# Reading a nanobody's interface with an NTP pyrophosphatase

The starting design is a nanobody that lays its three CDR loops against a mostly helical surface of its target, an NTP pyrophosphatase (non-canonical NTP hydrolase) from Actinomycetes.

Target sequence: MDIEELSERLEKISVRYGELLDFERDADWFLLKLQEELGELTQAYLQHTGRARTKGQTAEQIRDTLHQEFADVFCQLLLLARQHNVDLPGEIERKWLVREV

Starting nanobody: EVQLVESGGGVVQPGGSLRLSCAASGFLFRNALMYWYRQAAGIERELIAAISSKGKSIYVDSVKGRFTISRDNSENTMYLQMNSLRAEDTGLYYCARDNKESLLGGFSLGYLSWGQGTLVTVSS

Folding the sequences together gives this model.
């Protein structure tokens, strides 16, 4: 599954949930929601590295939460980029992949 | 411990009706976003309807106008009224709930908690 296909599928899900919850995704919401998800990832990271309280979770539960938060951050980043018409594969090619040896 | 128990499945003729129930416990049901999914043989589970904590509902196109999702917060129970049943509605019906809350308002997605399913068979 490529990033463009994933981005389109995520958008359809996000729109459906906005309708279900009578919630308007205004322009600022995308950035703020990304920040919220990054905060959740940060919390999971601190638990994983022993820098935060585990709150009774097992090591496996902490790892699963960390993995989930990576997915949440990535999905929300794709939605924000979509709102700004960012061609992520093209930008990655121009900036990063051009440096491959 | 979150528990979701579906009931009300059975065998009906095409055009018939069934009412499914999902009894919930182990979480604050009145605040939960709840779902019905179904699974036909050899196919992945598919969402068919969702209901918000405030009672707003959505449906996939294949069931719109035939199915009605509802909830009774005093009984911690969600329902699916299925009318005008067709052979393609045959499958295992699951209730599900989302296990994540949003701090910023709007929505956050978590892993779904699932019931065991109740079988609906539509046959002539």
């Amino acid at each position: 599954m490529d990033i463009e296909e994933l981005s389109e599928r995520l958008e359809k899900i996000s729109v459906r949930y906005g309708e279900l919850l009578d919630f308007e995704r205004d322009a600022d919401w995308f950035l703020l929601k990304l920040q919220e998800e990054l905060g959740e990832l940060t919390q999971a990271y601190l638990q994983h590295t022993g820098r935060a309280r585990t709150k009774g979770q097992t090591a496996e539960q902490i790892r699963d939460t960390l993995h989930q938060e990576f997915a949440d951050v990535f999905c929300q980043l794709l939605l924000l980029a979509r709102q700004h018409n960012v061609d992520l594969p093209g930008e990655i090619e121009r900036k990063w992949l051009v440096r491959e040896v | 411990e979150v528990q979701l128990v579906e009931s009300g499945g059975g065998v009906v003729q095409p055009g018939g009706s069934l009412r499914l129930s999902c009894a919930a416990s182990g979480f604050l049901f009145r605040n939960a976003l709840m779902y019905w999914y179904r699974q036909a043989a050899g196919i992945e589970r598919e969402l068919i309807a969702a209901i918000s904590s405030k009672g707003k509902s959505i449906y996939v196109d294949s069931v719109k106008g035939r199915f009605t999702i509802s909830r009774d917060n005093s009984e911690n129970t969600m329902y699916l009224q299925m009318n005008s049943l067709r052979a393609e509605d045959t499958g295992l019906y699951y209730c599900a709930r989302d296990n994540k809350e949003s701090l910023l308002g709007g929505f956050s997605l978590g892993y779904l908690s699932w019931g065991q399913g109740t079988l609906v068979t539509v046959s002539s």

Nothing here is measured: the structures are computed, and each binding outcome reflects how a predictive model rates the interface. Residues are numbered sequentially along each chain, without an antibody numbering scheme.

The nanobody's Leu33, Tyr35, Ala50, Ser52, Ile58, Phe107 and Leu109 gather around the target's Tyr17 and Leu20. Charges flank this patch: the binder's Lys56 pairs with target Asp22, and its Lys100 with target Glu37, Glu69 and Asp72. Each variant makes one change to the incumbent, the best design so far.

## 1. Leu103 to Thr

What happens if we change Leu103 to Thr in CDR3? The change is predicted to stabilize the complex, and the variant becomes the incumbent. Leucine hydrogen-bonds to target Glu36 through its backbone, whereas threonine only grazes that residue. These contacts do not explain the gain, though a small polar side chain may suit the acidic surroundings better.

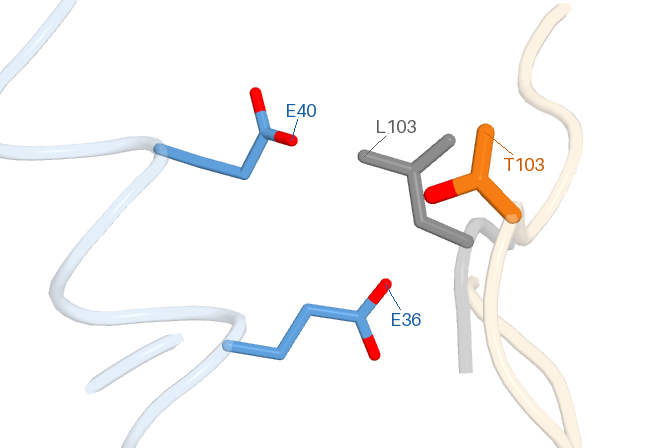
Leu103 to Thr, with the old side chain in gray, the new one in orange, and target Glu36 and Glu40 in blue. These views use one predicted model apiece and draw its polar contacts as dashes; the text counts only contacts that most of the models share.

## 2. Ser52 to Asp

How does CDR2 take a negative charge, with Ser52 to Asp? This is predicted to destabilize the complex severely, so serine stays. Serine rests against target Leu20, while the variant cannot be placed with confidence. A plausible cause is the cost of stripping water from a carboxylate beside a hydrophobic side chain.

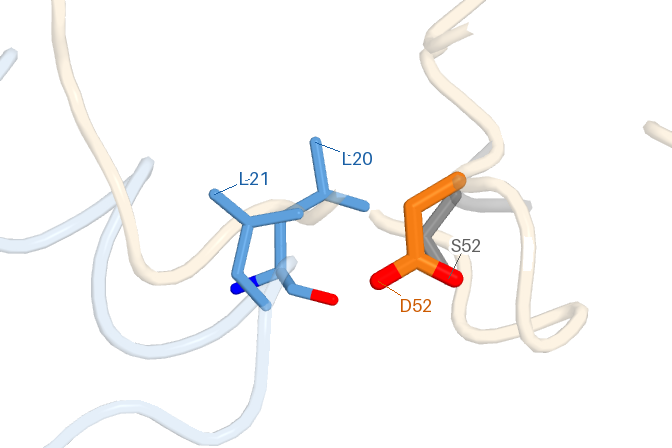
Ser52 to Asp near target Leu20 and Leu21, with the variant laid onto the earlier design's pose.

## 3. Leu109 to Phe

What does an aromatic ring do in CDR3, if we change Leu109 to Phe? It is predicted to stabilize the complex and is carried forward. Leucine meets target Tyr17; phenylalanine also reaches Ile13, probably covering more nonpolar surface.

The neighbors adjust too. Binder Phe107 trades target Trp29 for Gly18, and binder Ser108 gains a hydrogen bond to Glu37. Meanwhile, the binder's Tyr35 loses its hydrogen bond to Tyr17, and its Ala50 leaves Leu20.

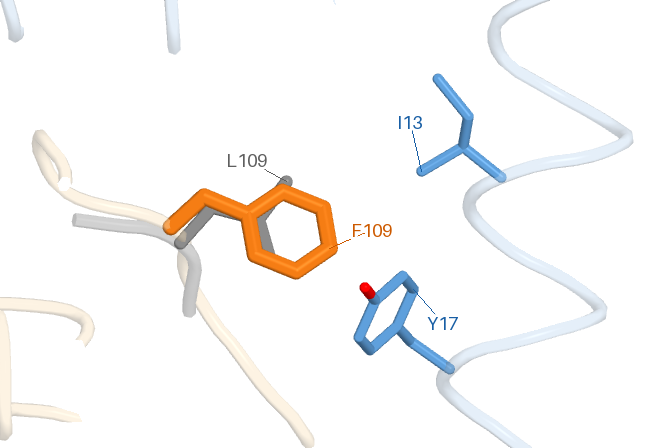
Leu109 to Phe beside target Ile13 and Tyr17.

## 4. Ser102 to Lys

Does a positive charge matter, introduced as Ser102 to Lys? Predicted stability is about the same, and the incumbent stands. Neither residue makes a lasting contact with the target, so the added charge appears to find no partner.

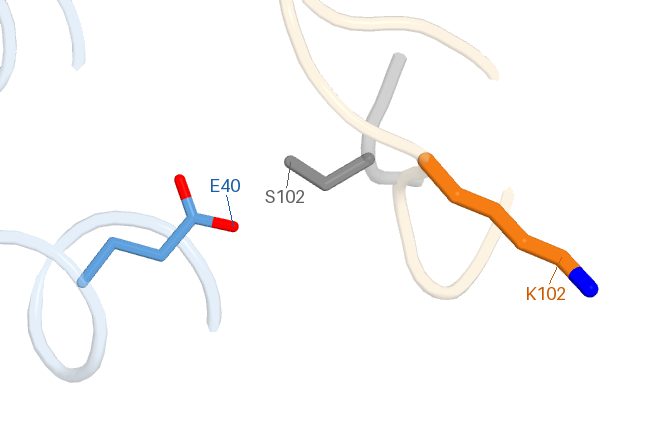
Ser102 to Lys, shown with target Glu40.

## 5. Ser108 to Thr

What about the extra methyl group of Ser108 to Thr? The complex is predicted to be about as stable as before, so serine remains. Both residues hydrogen-bond to target Lys33 and Glu37, and the methyl seems to add nothing.

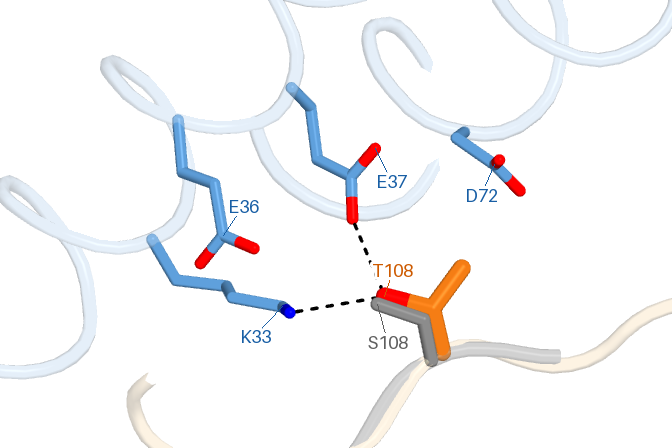
Ser108 to Thr among target Lys33, Glu36, Glu37 and Asp72.

## 6. Phe107 to Trp

Suppose we enlarge a ring, changing Phe107 to Trp: what follows? Predicted stability hardly moves, and the change is set aside. Phenylalanine lies against target Ser14, Tyr17, Gly18, Leu21 and Phe23, with a backbone hydrogen bond to Lys33. Tryptophan keeps all this and adds target Arg25 and Trp29, while binder Lys56 settles against Asp22. Touching more of the target need not improve a design.

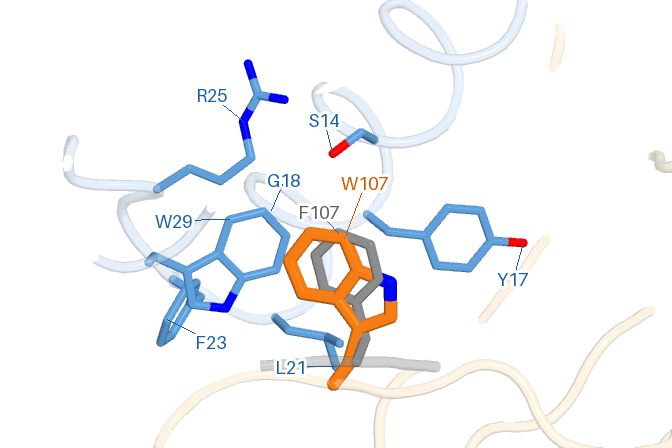
Phe107 to Trp amid target residues including Tyr17, Phe23, Arg25 and Trp29.

## 7. Tyr35 to Arg

What would you expect from Tyr35 to Arg in CDR1? It is predicted to destabilize the complex greatly, and the incumbent is retained. The binder's tyrosine leans on target Tyr17; with arginine, no reliable arrangement emerges. We can only infer that a flexible, charged side chain replaces that ring poorly.

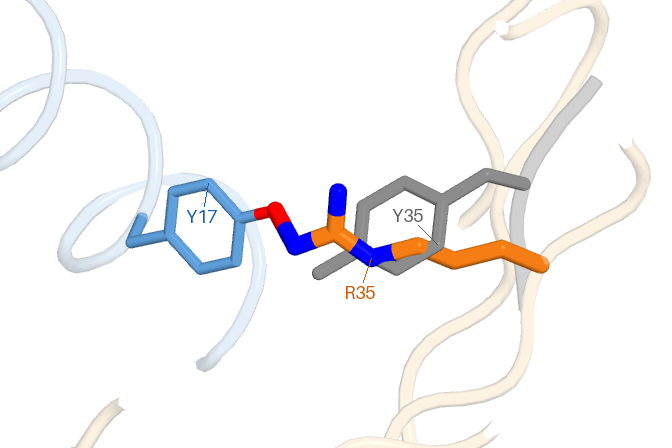
Tyr35 to Arg, shown with target Tyr17.

## 8. Phe107 to Ala

And if we remove a ring altogether, with Phe107 to Ala? The change is predicted to leave stability roughly unaltered, and it is not adopted. Phenylalanine's broad contact and backbone hydrogen bond give way to faint brushes with target Tyr17, Leu21 and Lys33. The contacts do not account for this tolerance; the ring apparently contributes less than its footprint suggests.

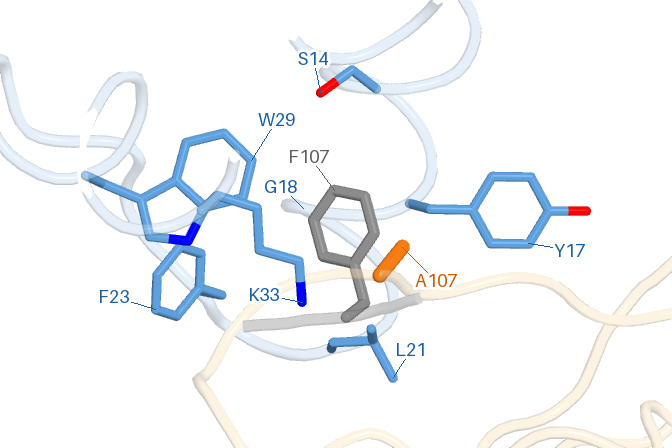
Phe107 to Ala amid target residues including Tyr17, Leu21, Phe23 and Lys33.

## 9. Tyr111 to Arg

How does Tyr111 to Arg fare, near the end of CDR3? It is predicted to stabilize the complex, giving a new incumbent. Tyrosine scarcely reaches target Gln68, whereas arginine lies against it. Its positive charge may also suit the target's nearby Asp64.

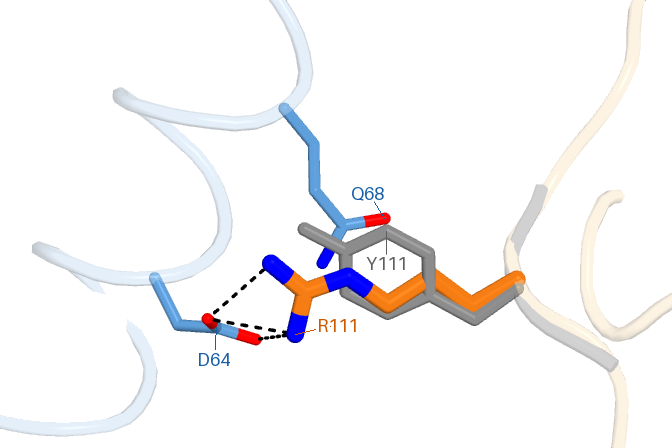
Tyr111 to Arg beside target Asp64 and Gln68.

## 10. Phe107 to Ile

What comes of a branched aliphatic side chain, with Phe107 to Ile? This change is predicted to stabilize the complex and joins the incumbent. Isoleucine keeps target Tyr17, Gly18 and Phe23, adds Arg25 and Trp29, and gives up Ser14, Leu21 and the backbone bond to Lys33. Elsewhere, binder Tyr59 gains a backbone hydrogen bond to target Arg16, and binder Ser108 loses its bond to Glu37.

Tryptophan also reaches Arg25 and Trp29 without benefit, and alanine costs little, so neither reach nor size explains the result. Isoleucine's shape may let the nanobody seat differently, though it alone is tested with Arg111 present.

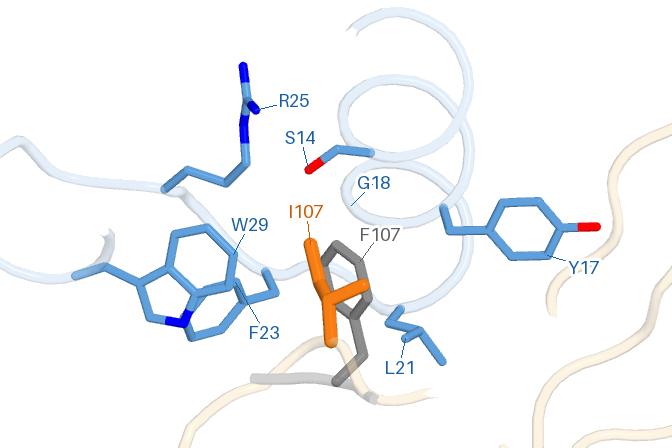
Phe107 to Ile amid target residues including Tyr17, Gly18, Phe23, Arg25 and Trp29.

## 11. Gly105 to Phe

What if a glycine acquires bulk, as in Gly105 to Phe? The prediction is essentially neutral, so glycine stays. Its backbone hydrogen bond to target Trp29 disappears in the variant, and the new ring only skims Phe23. Binder Lys100 also loses salt bridges to Glu37 and Asp72. Why these losses cost so little is unclear.

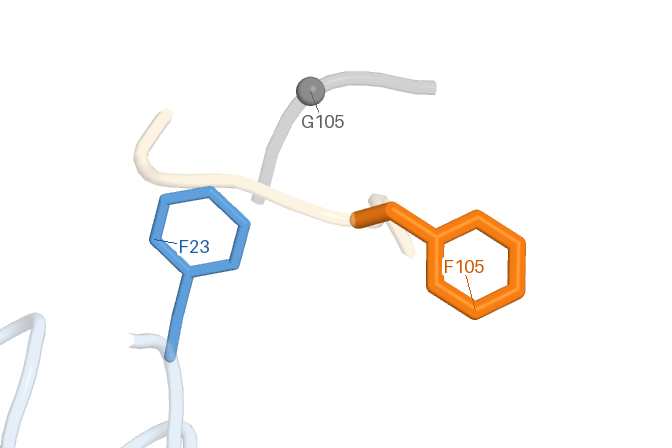
Gly105 to Phe near target Phe23, with the old binder laid onto the new pose.

## 12. Ile58 to Val

Does one carbon count, when we change Ile58 to Val in CDR2? The trim is predicted to destabilize the complex and is dropped. Isoleucine spans target Arg16, Tyr17 and Leu20. Valine misses Tyr17, and binder Tyr59 loses its backbone bond to Arg16, suggesting that isoleucine's reach helps seat this stretch.

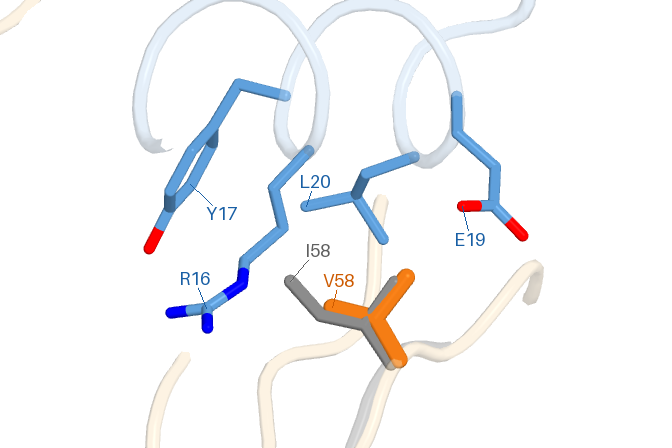
Ile58 to Val beside target Arg16, Tyr17, Glu19 and Leu20.

## 13. Tyr35 to Leu

How does the interface respond to Tyr35 to Leu? Leucine is predicted to destabilize the complex, so tyrosine remains. Firm contact with target Tyr17 becomes marginal, while binder Ile58 parts from Tyr17 and binder Lys56 from Leu20. Taken with the arginine variant, this suggests that the position needs a ring's reach and flat shape.

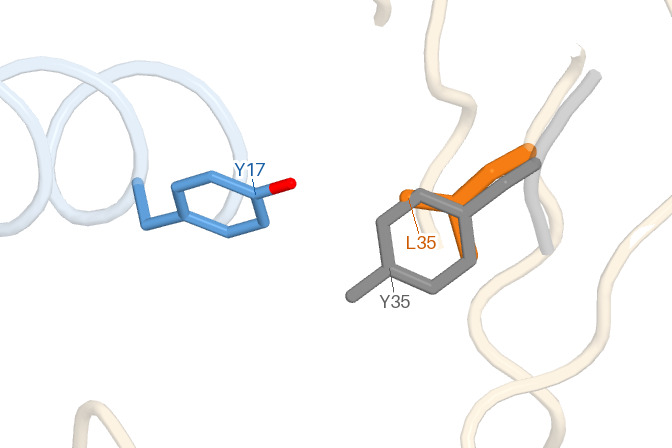
Tyr35 to Leu beside target Tyr17.

## 14. Ile58 to Tyr

What about going larger in CDR2, with Ile58 to Tyr? This is predicted to destabilize the complex, and the incumbent holds. Tyrosine keeps target Arg16 but loses Tyr17 and Leu20, and binder Tyr59 again loses its backbone bond. With both smaller and larger replacements disfavored, isoleucine seems a close fit.

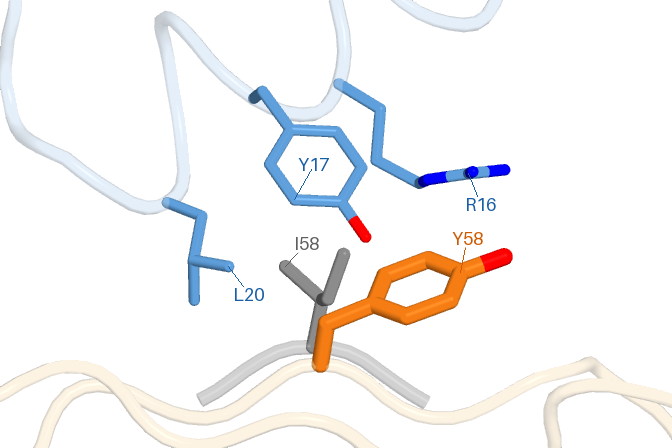
Ile58 to Tyr beside target Arg16, Tyr17 and Leu20.

## 15. Gly105 to Leu

Where does Gly105 to Leu leave us? Predicted stability is much the same, and the change is not kept. Leucine preserves the backbone bond to target Trp29 and adds contact with Leu32, Lys33 and Glu36, but binder Lys100 loses its salt bridge to Glu37. The effects may cancel, or, given the phenylalanine result, this position may simply be permissive.

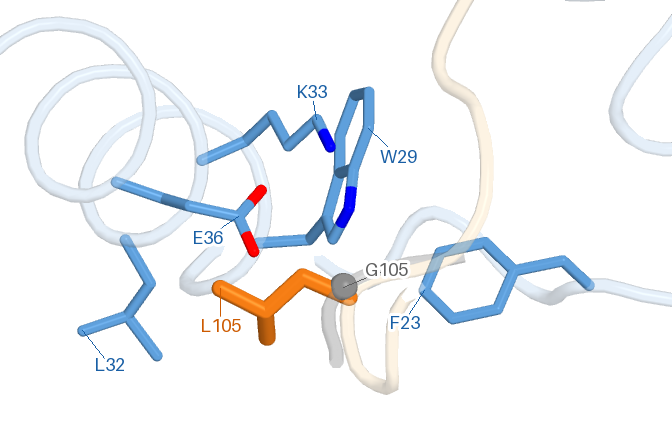
Gly105 to Leu among target Phe23, Trp29, Leu32, Lys33 and Glu36.

## 16. Phe109 to Tyr

What difference does a hydroxyl make, in Phe109 to Tyr? It is predicted to destabilize the complex sharply, so phenylalanine stays. The ring keeps target Tyr17 but loses Ile13. Binder Ile58 also leaves Tyr17, and the binder's Tyr59 and Lys100 lose their respective links to Arg16 and Glu37. A new hydrogen bond from binder Ser102 to Glu36 and contact between binder Leu104 and Leu32 do not compensate. Since leucine is workable here and phenylalanine better, the site probably disfavors a buried polar group.

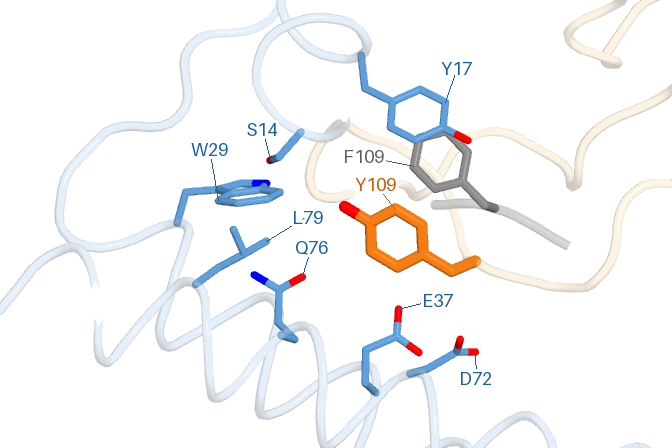
Phe109 to Tyr amid target residues including Ser14, Tyr17, Glu37 and Asp72.

## What the predictions favor

The best design is variant 10, which combines Leu103 to Thr, Leu109 to Phe, Tyr111 to Arg and Phe107 to Ile. It is predicted to form a far more stable complex than the starting design, although confidence in its modelled interface is moderate.

Final nanobody: EVQLVESGGGVVQPGGSLRLSCAASGFLFRNALMYWYRQAAGIERELIAAISSKGKSIYVDSVKGRFTISRDNSENTMYLQMNSLRAEDTGLYYCARDNKESTLGGISFGRLSWGQGTLVTVSS

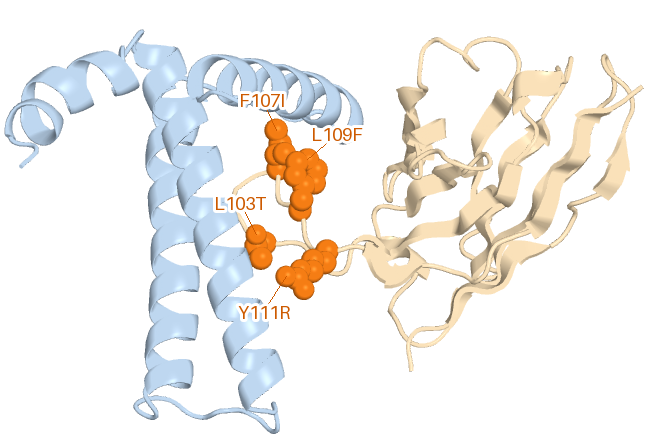
The final complex, with the target in pale blue, the binder in pale orange, and side chains that differ from the start as orange spheres.

The predictions favor a closely fitted nonpolar surface around the target's Ile13, Tyr17 and Leu20. On the binder, that means an aromatic Tyr35, Phe109 without a hydroxyl, isoleucine at 58 and 107, and a small, neutral Ser52. Leu33 shares this patch but is untested.

Around it, they favor polar partners. In the final model, binder Thr103 hydrogen-bonds to target Glu36, and binder Arg111 forms a salt bridge with Asp64. The binder's Lys56 and Lys100, also untested, pair with other acidic residues. Serine and threonine serve equally at 108, while lysine at 102 and bulk at 105 bring no predicted benefit.

The changes to avoid, by these predictions, disturb the central patch: a negative charge at 52, loss of the ring at 35, a shorter or bulkier side chain at 58, and a polar tip at 109.